Mutating an antibody Fv against a Mycobacteriales anti-sigma factor antagonist

The target is an anti-sigma factor antagonist from Mycobacteriales: MGLIVDLTDVSFLASVGMSVLIEASRRVADVSQFAVVADGPATGRPLTMMGLGETFAIYTDLDAAAAALSGE

The starting Fv, numbered sequentially along each chain: VH: QVQLVQSGGGVVQPRRSLRLSCAASGFTFSDYAMHWVRQAPGKGLEWVAVILLGGGIEYYADSVKGRFTVSRDNSKNTLYLQMNSLRAEDTSVYYCARRRKNVLDDDDDGVILDTWGQGTLVTVSS VL: QPVLTQPPSASGSPGQRVTISCSGSSSNIGGYEVNWYQQLPGTAPKLLIYSNNKRPSGVPDRFSGSKSGTSASLAISGLQSEDEAVYYCAALDYSGGGELVFGGGTKLTVL

This is the structural model for those sequences.
Amino acid sequence: MGLIVDLTDVSFLASVGMSVLIEASRRVADVSQFAVVADGPATGRPLTMMGLGETFAIYTDLDAAAAALSGE
Amino acid sequence: QVQLVQSGGGVVQPRRSLRLSCAASGFTFSDYAMHWVRQAPGKGLEWVAVILLGGGIEYYADSVKGRFTVSRDNSKNTLYLQMNSLRAEDTSVYYCARRRKNVLDDDDDGVILDTWGQGTLVTVSS
Amino acid sequence: QPVLTQPPSASGSPGQRVTISCSGSSSNIGGYEVNWYQQLPGTAPKLLIYSNNKRPSGVPDRFSGSKSGTSASLAISGLQSEDEAVYYCAALDYSGGGELVFGGGTKLTVL
Repeated sequence: MGLIVDLTDVSFLASVGMSVLIEASRRVADVSQFAVVADGPATGRPLTMMGLGETFAIYTDLDAAAAALSGE
Repeated sequence: QVQLVQSGGGVVQPRRSLRLSCAASGFTFSDYAMHWVRQAPGKGLEWVAVILLGGGIEYYADSVKGRFTVSRDNSKNTLYLQMNSLRAEDTSVYYCARRRKNVLDDDDDGVILDTWGQGTLVTVSS
Repeated sequence: QPVLTQPPSASGSPGQRVTISCSGSSSNIGGYEVNWYQQLPGTAPKLLIYSNNKRPSGVPDRFSGSKSGTSASLAISGLQSEDEAVYYCAALDYSGGGELVFGGGTKLTVL
């Protein structure tokens, strides 16, 4: 069972949005896998630059995220 | 004591190469993303590159992309910057810096460089 | 041109309060937290303020930071001669593919 937050259509991600992702990750940490889909220079790279890949998995497309959560 | 000690600078001719080293001690090096920041003489700070914990993800400023390669050897607690095809505008003091670890119960979400090396001068001169 | 704009210089007499502005845009200060670095003459930068207004251990409380909209400000109260340094603001910027950007620096002179 896993939660995927898909940011593919989001044009940019600011610190408020990052805080929402961190809180969502915390709320499900004991019961669910959590992953984010982000591939844009205004979404995925800011997440990675700030080290949020240490907090939750970040994928570049939804099929990859779904496969990873399904396999483990 | 958290410490970053740099080496490898010097004077080189244009189009030549140089490798900078940054040796870490006093912390678990493999847990931290690492950055390079440079400063041309009399000028401000310019971000150059980042390498993430495992060494598989690197980002570069446009001014150095394709010429510089950041790398790390976690078994030696050492960060590297390979600088190829050097240009006069690359003349700078180069700093390595450690990004502060994320703390899950804080809302800190910036790139926070909490520890800096002493700087290494690279002069590119004909 | 630096992405973040700071005045190139500032000055004050001992005991005074000085502020240093940092002006950005929605792609940086508007969306991300601001850090400040102090560079004493001949030394490496040192983290002074992080997350807009937080001080690391060892930084006196006469240094304070704030952010409003797309601008940030560093305030130094009780100015001392040892505060003579260059001060840089920094933030993440998502335009141009996500990178760390610095202000041009403000050279503070204590008169």

Every structure and binding outcome here is computed, not measured.

1. Introduced together, VH R99N, VL G31Q and VL G97V are a predicted setback for binding. Neither this variant nor the starting design docks convincingly, so contacts cannot explain the difference. The starting design stays.

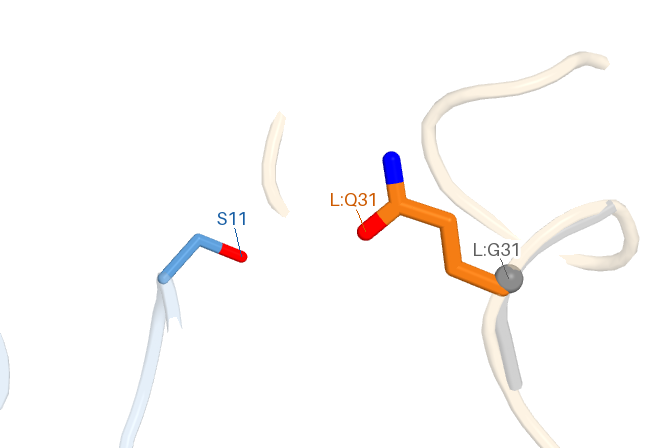
VL G31Q near target Ser11, with the old binder laid onto the new pose (old side chain gray, new orange, target blue). Here and below, any dashes link polar atoms that lie close in one sampled model; the discussion ignores those that don't recur across predictions.

2. The VH D107W variant is predicted to bind more tightly than the starting design. The Fv now takes up a defined position, with this CDR-H3 tryptophan against target Met18, Ile22 and Leu52. That hydrophobic patch presumably suits an indole better than a carboxylate, which is costly to bury. The mutation is carried forward.

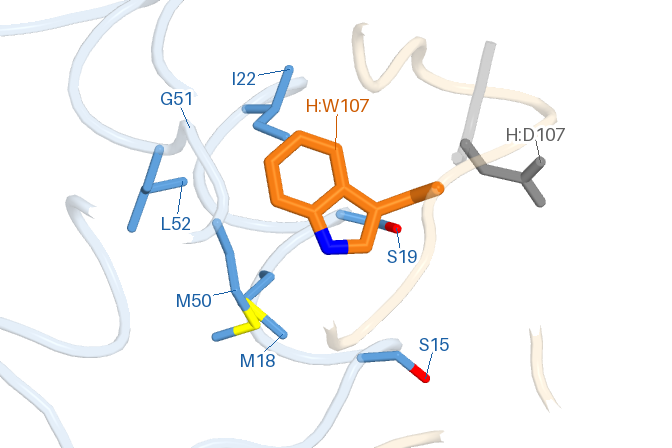
VH D107W with target Met18, Ile22 and Leu52.

3. VH D109H with VL Y32F and G97N looks neutral in the prediction. VH His109 adds a hydrogen bond to target Ser19, and VL Phe32 reaches target Met18 and Pro46. However, VH Arg99 loses its bond to the target Met49 backbone, so gains and losses may cancel. None is kept.

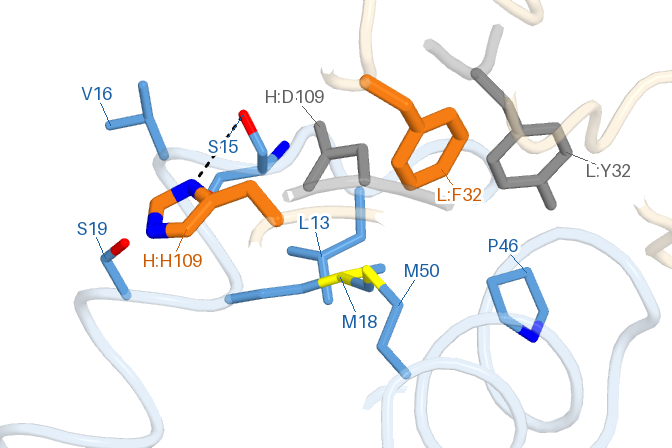
VH D109H and VL Y32F with target Ser15, Met18, Ser19 and Pro46.

4. Against the target, the VH V111N form is predicted to perform worse than the best design so far. Valine rests against target Met49, whereas asparagine leaves no reliable docking. A polar amide is probably a poor partner for that methionine.

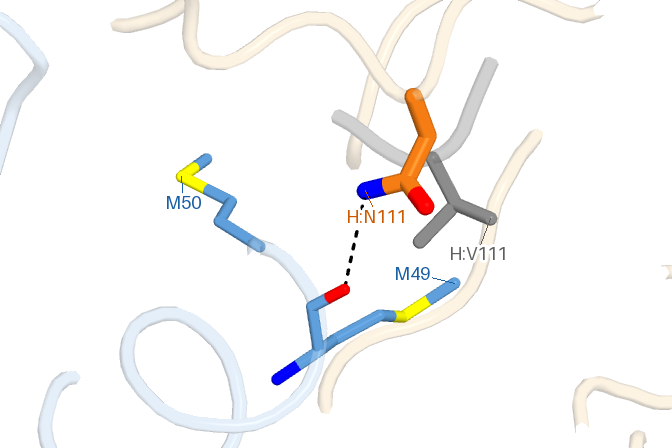
VH V111N with target Met49 and Met50.

5. With VL G31F, Y32E and L92I in place, the modelled binder falls far below the best design so far. Beforehand, VL Tyr32 and Leu92 both contact target Met50, and the leucine also meets target Met49. Afterwards the placement is uncertain. A charge beside these methionines is a plausible cause, though the mutations are not separated.

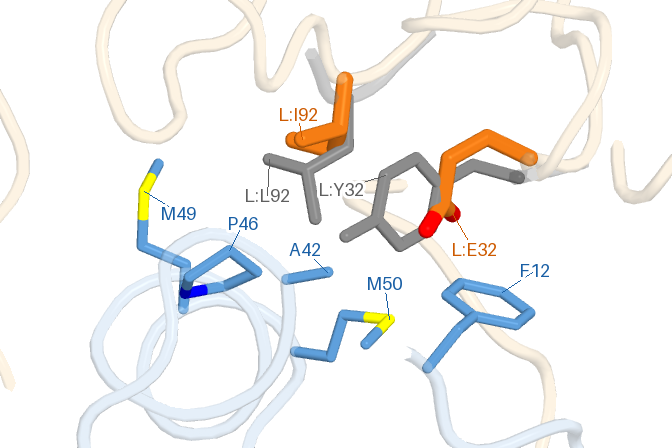
VL Y32E and L92I, laid onto the earlier pose, with target Pro46, Met49 and Met50.

6. VH V50F is a neutral change for predicted binding. The CDR-H2 valine only grazes target Met49, while phenylalanine packs against both target Thr48 and Met49. There seems to be room for a ring but no reward for it, and valine stays.

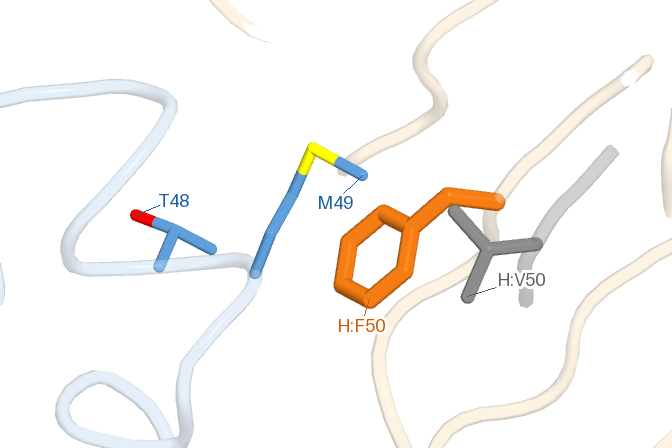
VH V50F with target Thr48 and Met49.

7. The variant carrying VH N102F, VH L104T and VL E33G is predicted to bind far more tightly than the best design so far. VH residue 102 exchanges a hydrogen bond to the target Met50 backbone for packing across target Ile22, Gly51, Leu52, Glu54 and Thr55. VH Thr104 leaves target Ile22 but keeps Arg26, and VL Gly33 replaces a glutamate with no steady partner. The ring is the likeliest contributor, though it is not tested alone. All three are carried forward.

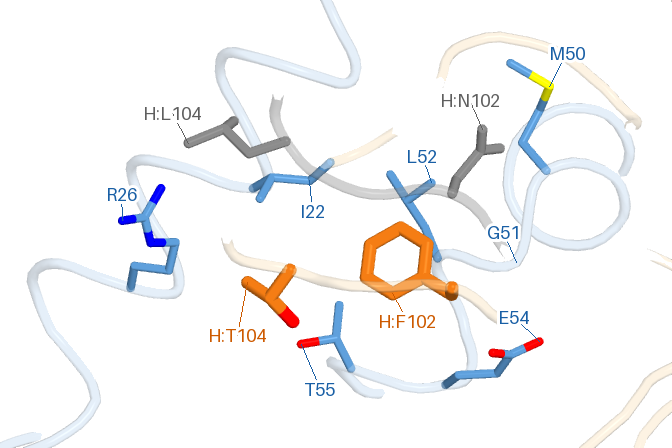
VH N102F and L104T with target Ile22, Arg26, Leu52 and Thr55.

8. VH V50T and G110N with VL G31L seem to leave computed binding unchanged. Both VH positions remain marginal contacts. VL Leu31 gives up the glycine's backbone hydrogen bonds to target Ser15 and lies against target Phe12 and Ala14, perhaps an even trade. The set is not kept.

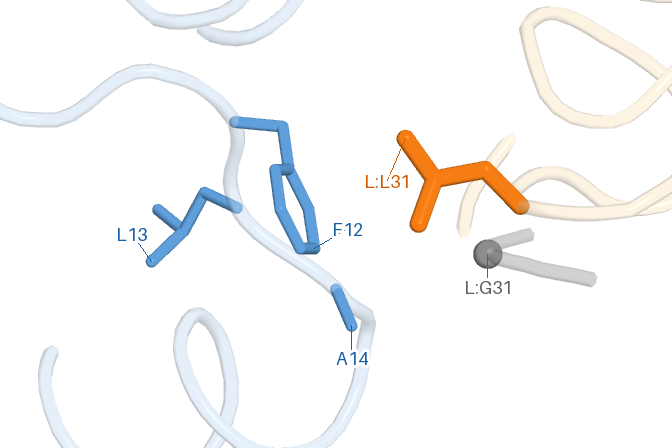
VL G31L with target Phe12, Leu13 and Ala14.

9. The VL G31Y form is expected to perform worse than the best design so far. Tyrosine contacts target Phe12 and Ala42 and bonds to the Leu13 backbone, but the bonds to target Ser15 go and CDR-H3 contacts shift. Leucine also lost those bonds in step 8, so the bulkier ring may add a cost of its own.

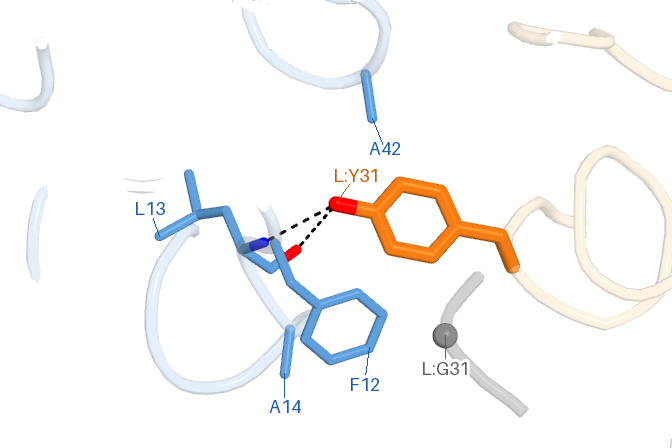
VL G31Y with target Phe12, Leu13 and Ala42.

10. With VH R99E, VH W107D and VL Y94F, predicted binding drops far below the best design so far. No dependable complex remains. VH Arg99 had formed a salt bridge with target Glu54, which glutamate would repel, and aspartate cannot replace the tryptophan's broad packing. Either or both could be responsible.

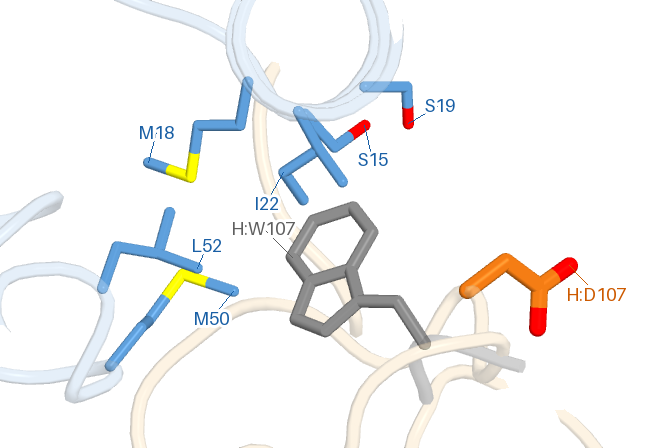
VH W107D with target Met18, Ile22, Met50 and Leu52.

11. Together, VH Y59E, R99T and T104H are a large predicted setback. VH Glu59 gains a salt bridge to target Arg45 but loses the tyrosine's packing against target Thr48 and Met49 and its hydrogen bond to the threonine. VH Thr99 makes no lasting contact, while VH His104 bonds to target Arg26 through its backbone. The new ion pair apparently cannot cover the losses.

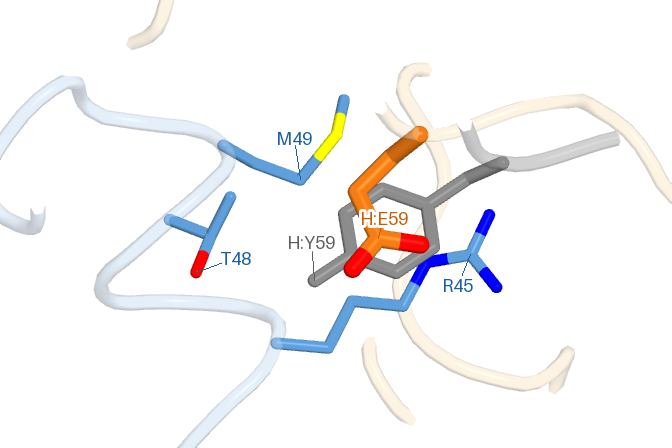
VH Y59E with target Arg45, Thr48 and Met49.

12. The variant with VH F102Q, VH W107D and VL Y32F is predicted to bind far less tightly than the best design so far. VH Gln102 no longer reaches target Ile22 or Thr55, and VH Asp107 offers only a backbone hydrogen bond to target Ser15. VL Phe32 loses the tyrosine's bond to the target Leu13 backbone. Removing both CDR-H3 aromatics probably matters most.

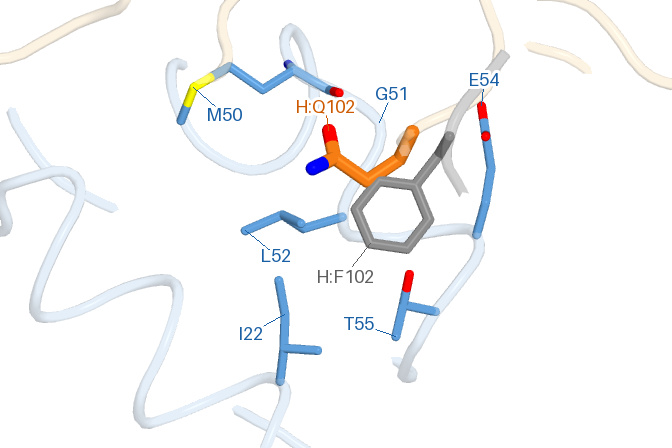
VH F102Q with target Ile22, Leu52, Glu54 and Thr55.

13. VH R99M appears to hurt modelled binding. Methionine settles against target Met50 but cannot reproduce arginine's salt bridge to target Glu54 or its hydrogen bond to the Met49 backbone. As a single mutation, this is the cleanest evidence that those polar contacts matter.

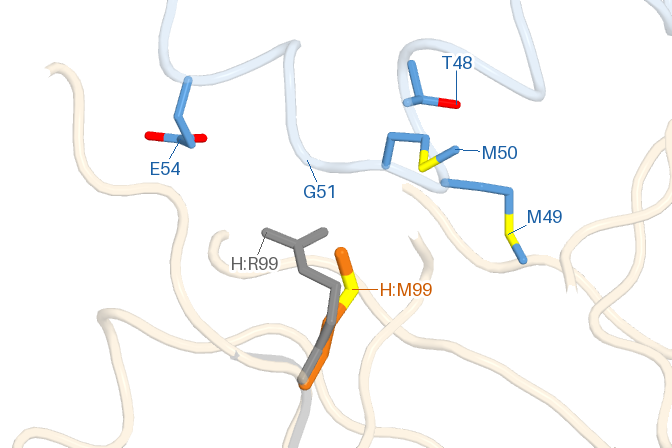
VH R99M with target Met49, Met50 and Glu54.

14. The form with VH F102N, W107D and V111P performs far worse in the prediction than the best design so far. VH Asn102 retains only target Gly51, VH Asp107 meets only target Ser15 and Ser19, and VH Pro111 keeps target Met49 but loses Met50. Hydrogen bonds to serines seem a poor substitute for buried nonpolar surface.

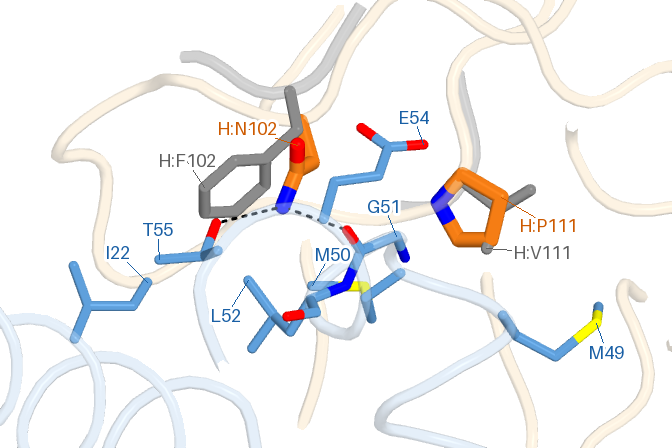
VH F102N and V111P with target Ile22, Met49, Met50 and Gly51.

15. With VH F102Q, VH D105Q and VL G31Y in place, the binder is expected to underperform the best design so far. VH Gln102 swaps the ring's packing for a bond to the target Met50 backbone, and VH Gln105 loses a salt bridge to target Arg26. VL G31Y was already unfavorable alone, so the cost cannot be apportioned.

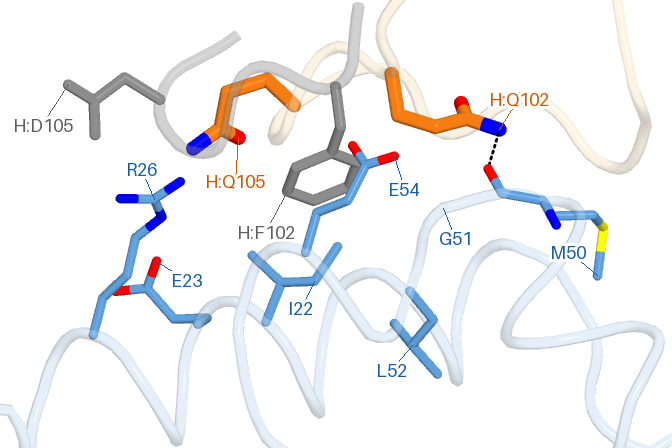
VH F102Q and D105Q with target Glu23, Arg26 and Met50.

16. Introducing VH L53K, F102R and T104Q is a large setback for predicted binding. The original residues lie against target Glu54, the Ile22 and Leu52 patch, and Arg26, respectively; the variant cannot be placed with confidence. A charged arginine on the hydrophobic patch is a reasonable suspect.

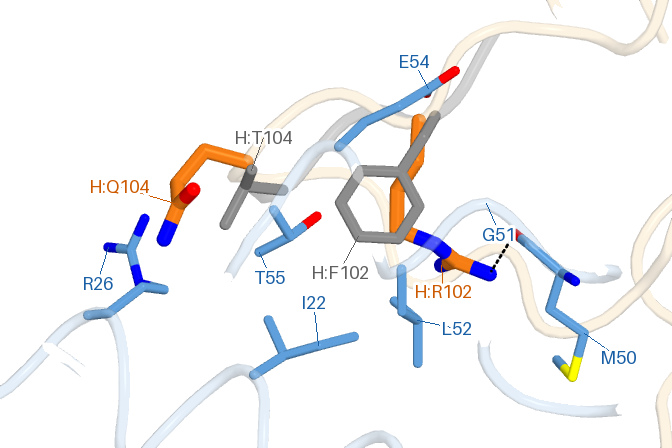
VH F102R and T104Q with target Ile22, Arg26 and Leu52.

17. The VL Y94W, G96L and E99L variant is predicted to bind more tightly than the best design so far. In CDR-L3, VL Trp94 keeps the tyrosine's partners, target Phe12 and Ala42, and VL Leu99 packs along target Arg45, which glutamate only brushed. VL Leu96 finds no steady partner, but VL Gly98 gains a main-chain hydrogen bond with target Pro41. The loop may simply sit better as a whole. All three are carried forward.

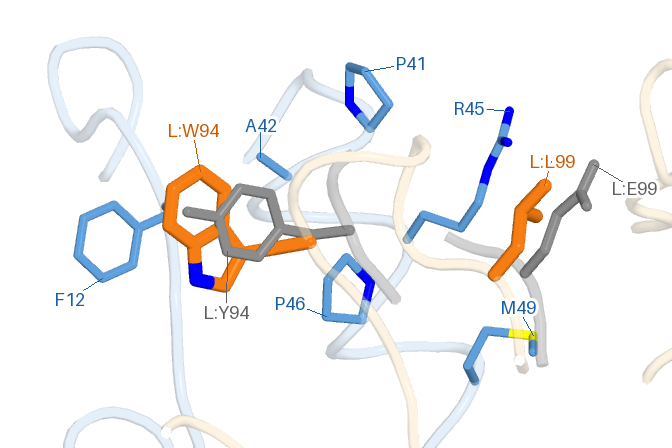
VL Y94W and E99L with target Phe12, Pro41, Ala42 and Arg45.

18. VH L53M, T104M and D109G seem to weaken computed binding. VH Met53 still contacts target Glu54. VH Met104 trades a backbone hydrogen bond to target Arg26 for packing against that residue and Ile22, and VH Gly109 loses the aspartate's bond to target Ser15. The missing hydrogen bonds may explain the decline.

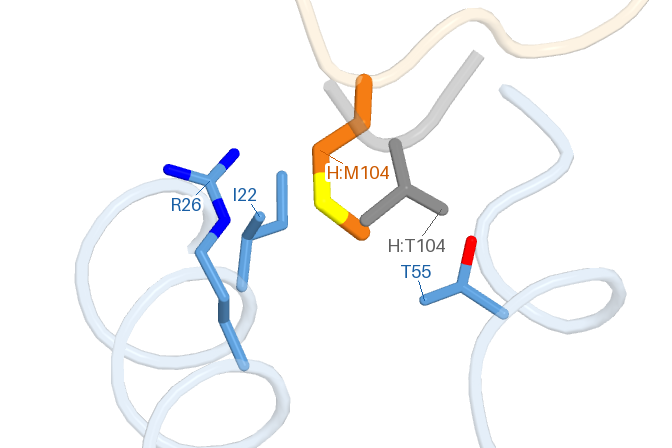
VH T104M with target Ile22, Arg26 and Thr55.

The best design overall comes from step 17 and carries VH N102F, L104T and D107W with VL E33G, Y94W, G96L and E99L. It is predicted to bind far better than the start, with moderate confidence in the modelled interface: VH: QVQLVQSGGGVVQPRRSLRLSCAASGFTFSDYAMHWVRQAPGKGLEWVAVILLGGGIEYYADSVKGRFTVSRDNSKNTLYLQMNSLRAEDTSVYYCARRRKFVTDDWDDGVILDTWGQGTLVTVSS VL: QPVLTQPPSASGSPGQRVTISCSGSSSNIGGYGVNWYQQLPGTAPKLLIYSNNKRPSGVPDRFSGSKSGTSASLAISGLQSEDEAVYYCAALDWSLGGLLVFGGGTKLTVL

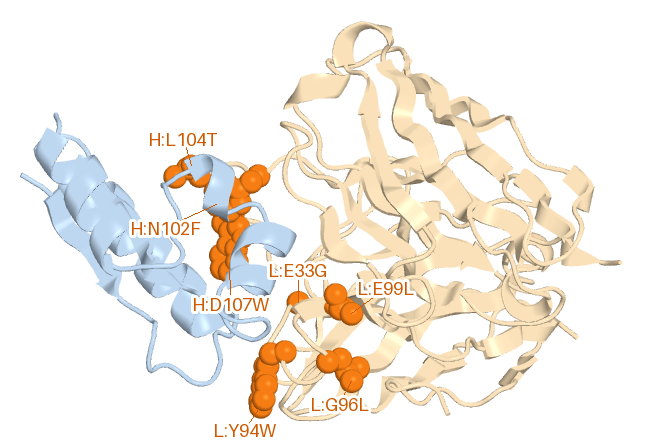
The final complex, with the target pale blue, the binder pale orange and side chains that differ from the start as orange spheres.

The predictions favor large aromatics at VH 102 and 107, covering target Met18, Ile22 and Leu52, with the tryptophan supported by a single mutation. Around target Met49 and Met50 they favor nonpolar packing from VH Val111 and VL Leu92, flanked by VH Tyr59 at target Thr48 and VH Arg99 paired with target Glu54. In VL, the favored arrangement has Gly31 and Tyr32 hydrogen-bonding to target Ser15 and Leu13, an aromatic at VL 94 against target Phe12, and VL Leu99 along target Arg45.

The predictions disfavor asparagine at VH 111, tyrosine at VL 31, loss of VH Arg99, and polar or charged residues at VH 102 and 107, although VH 102 only ever changes alongside other positions. Extra contact alone, as with VH Phe50, brings no predicted gain.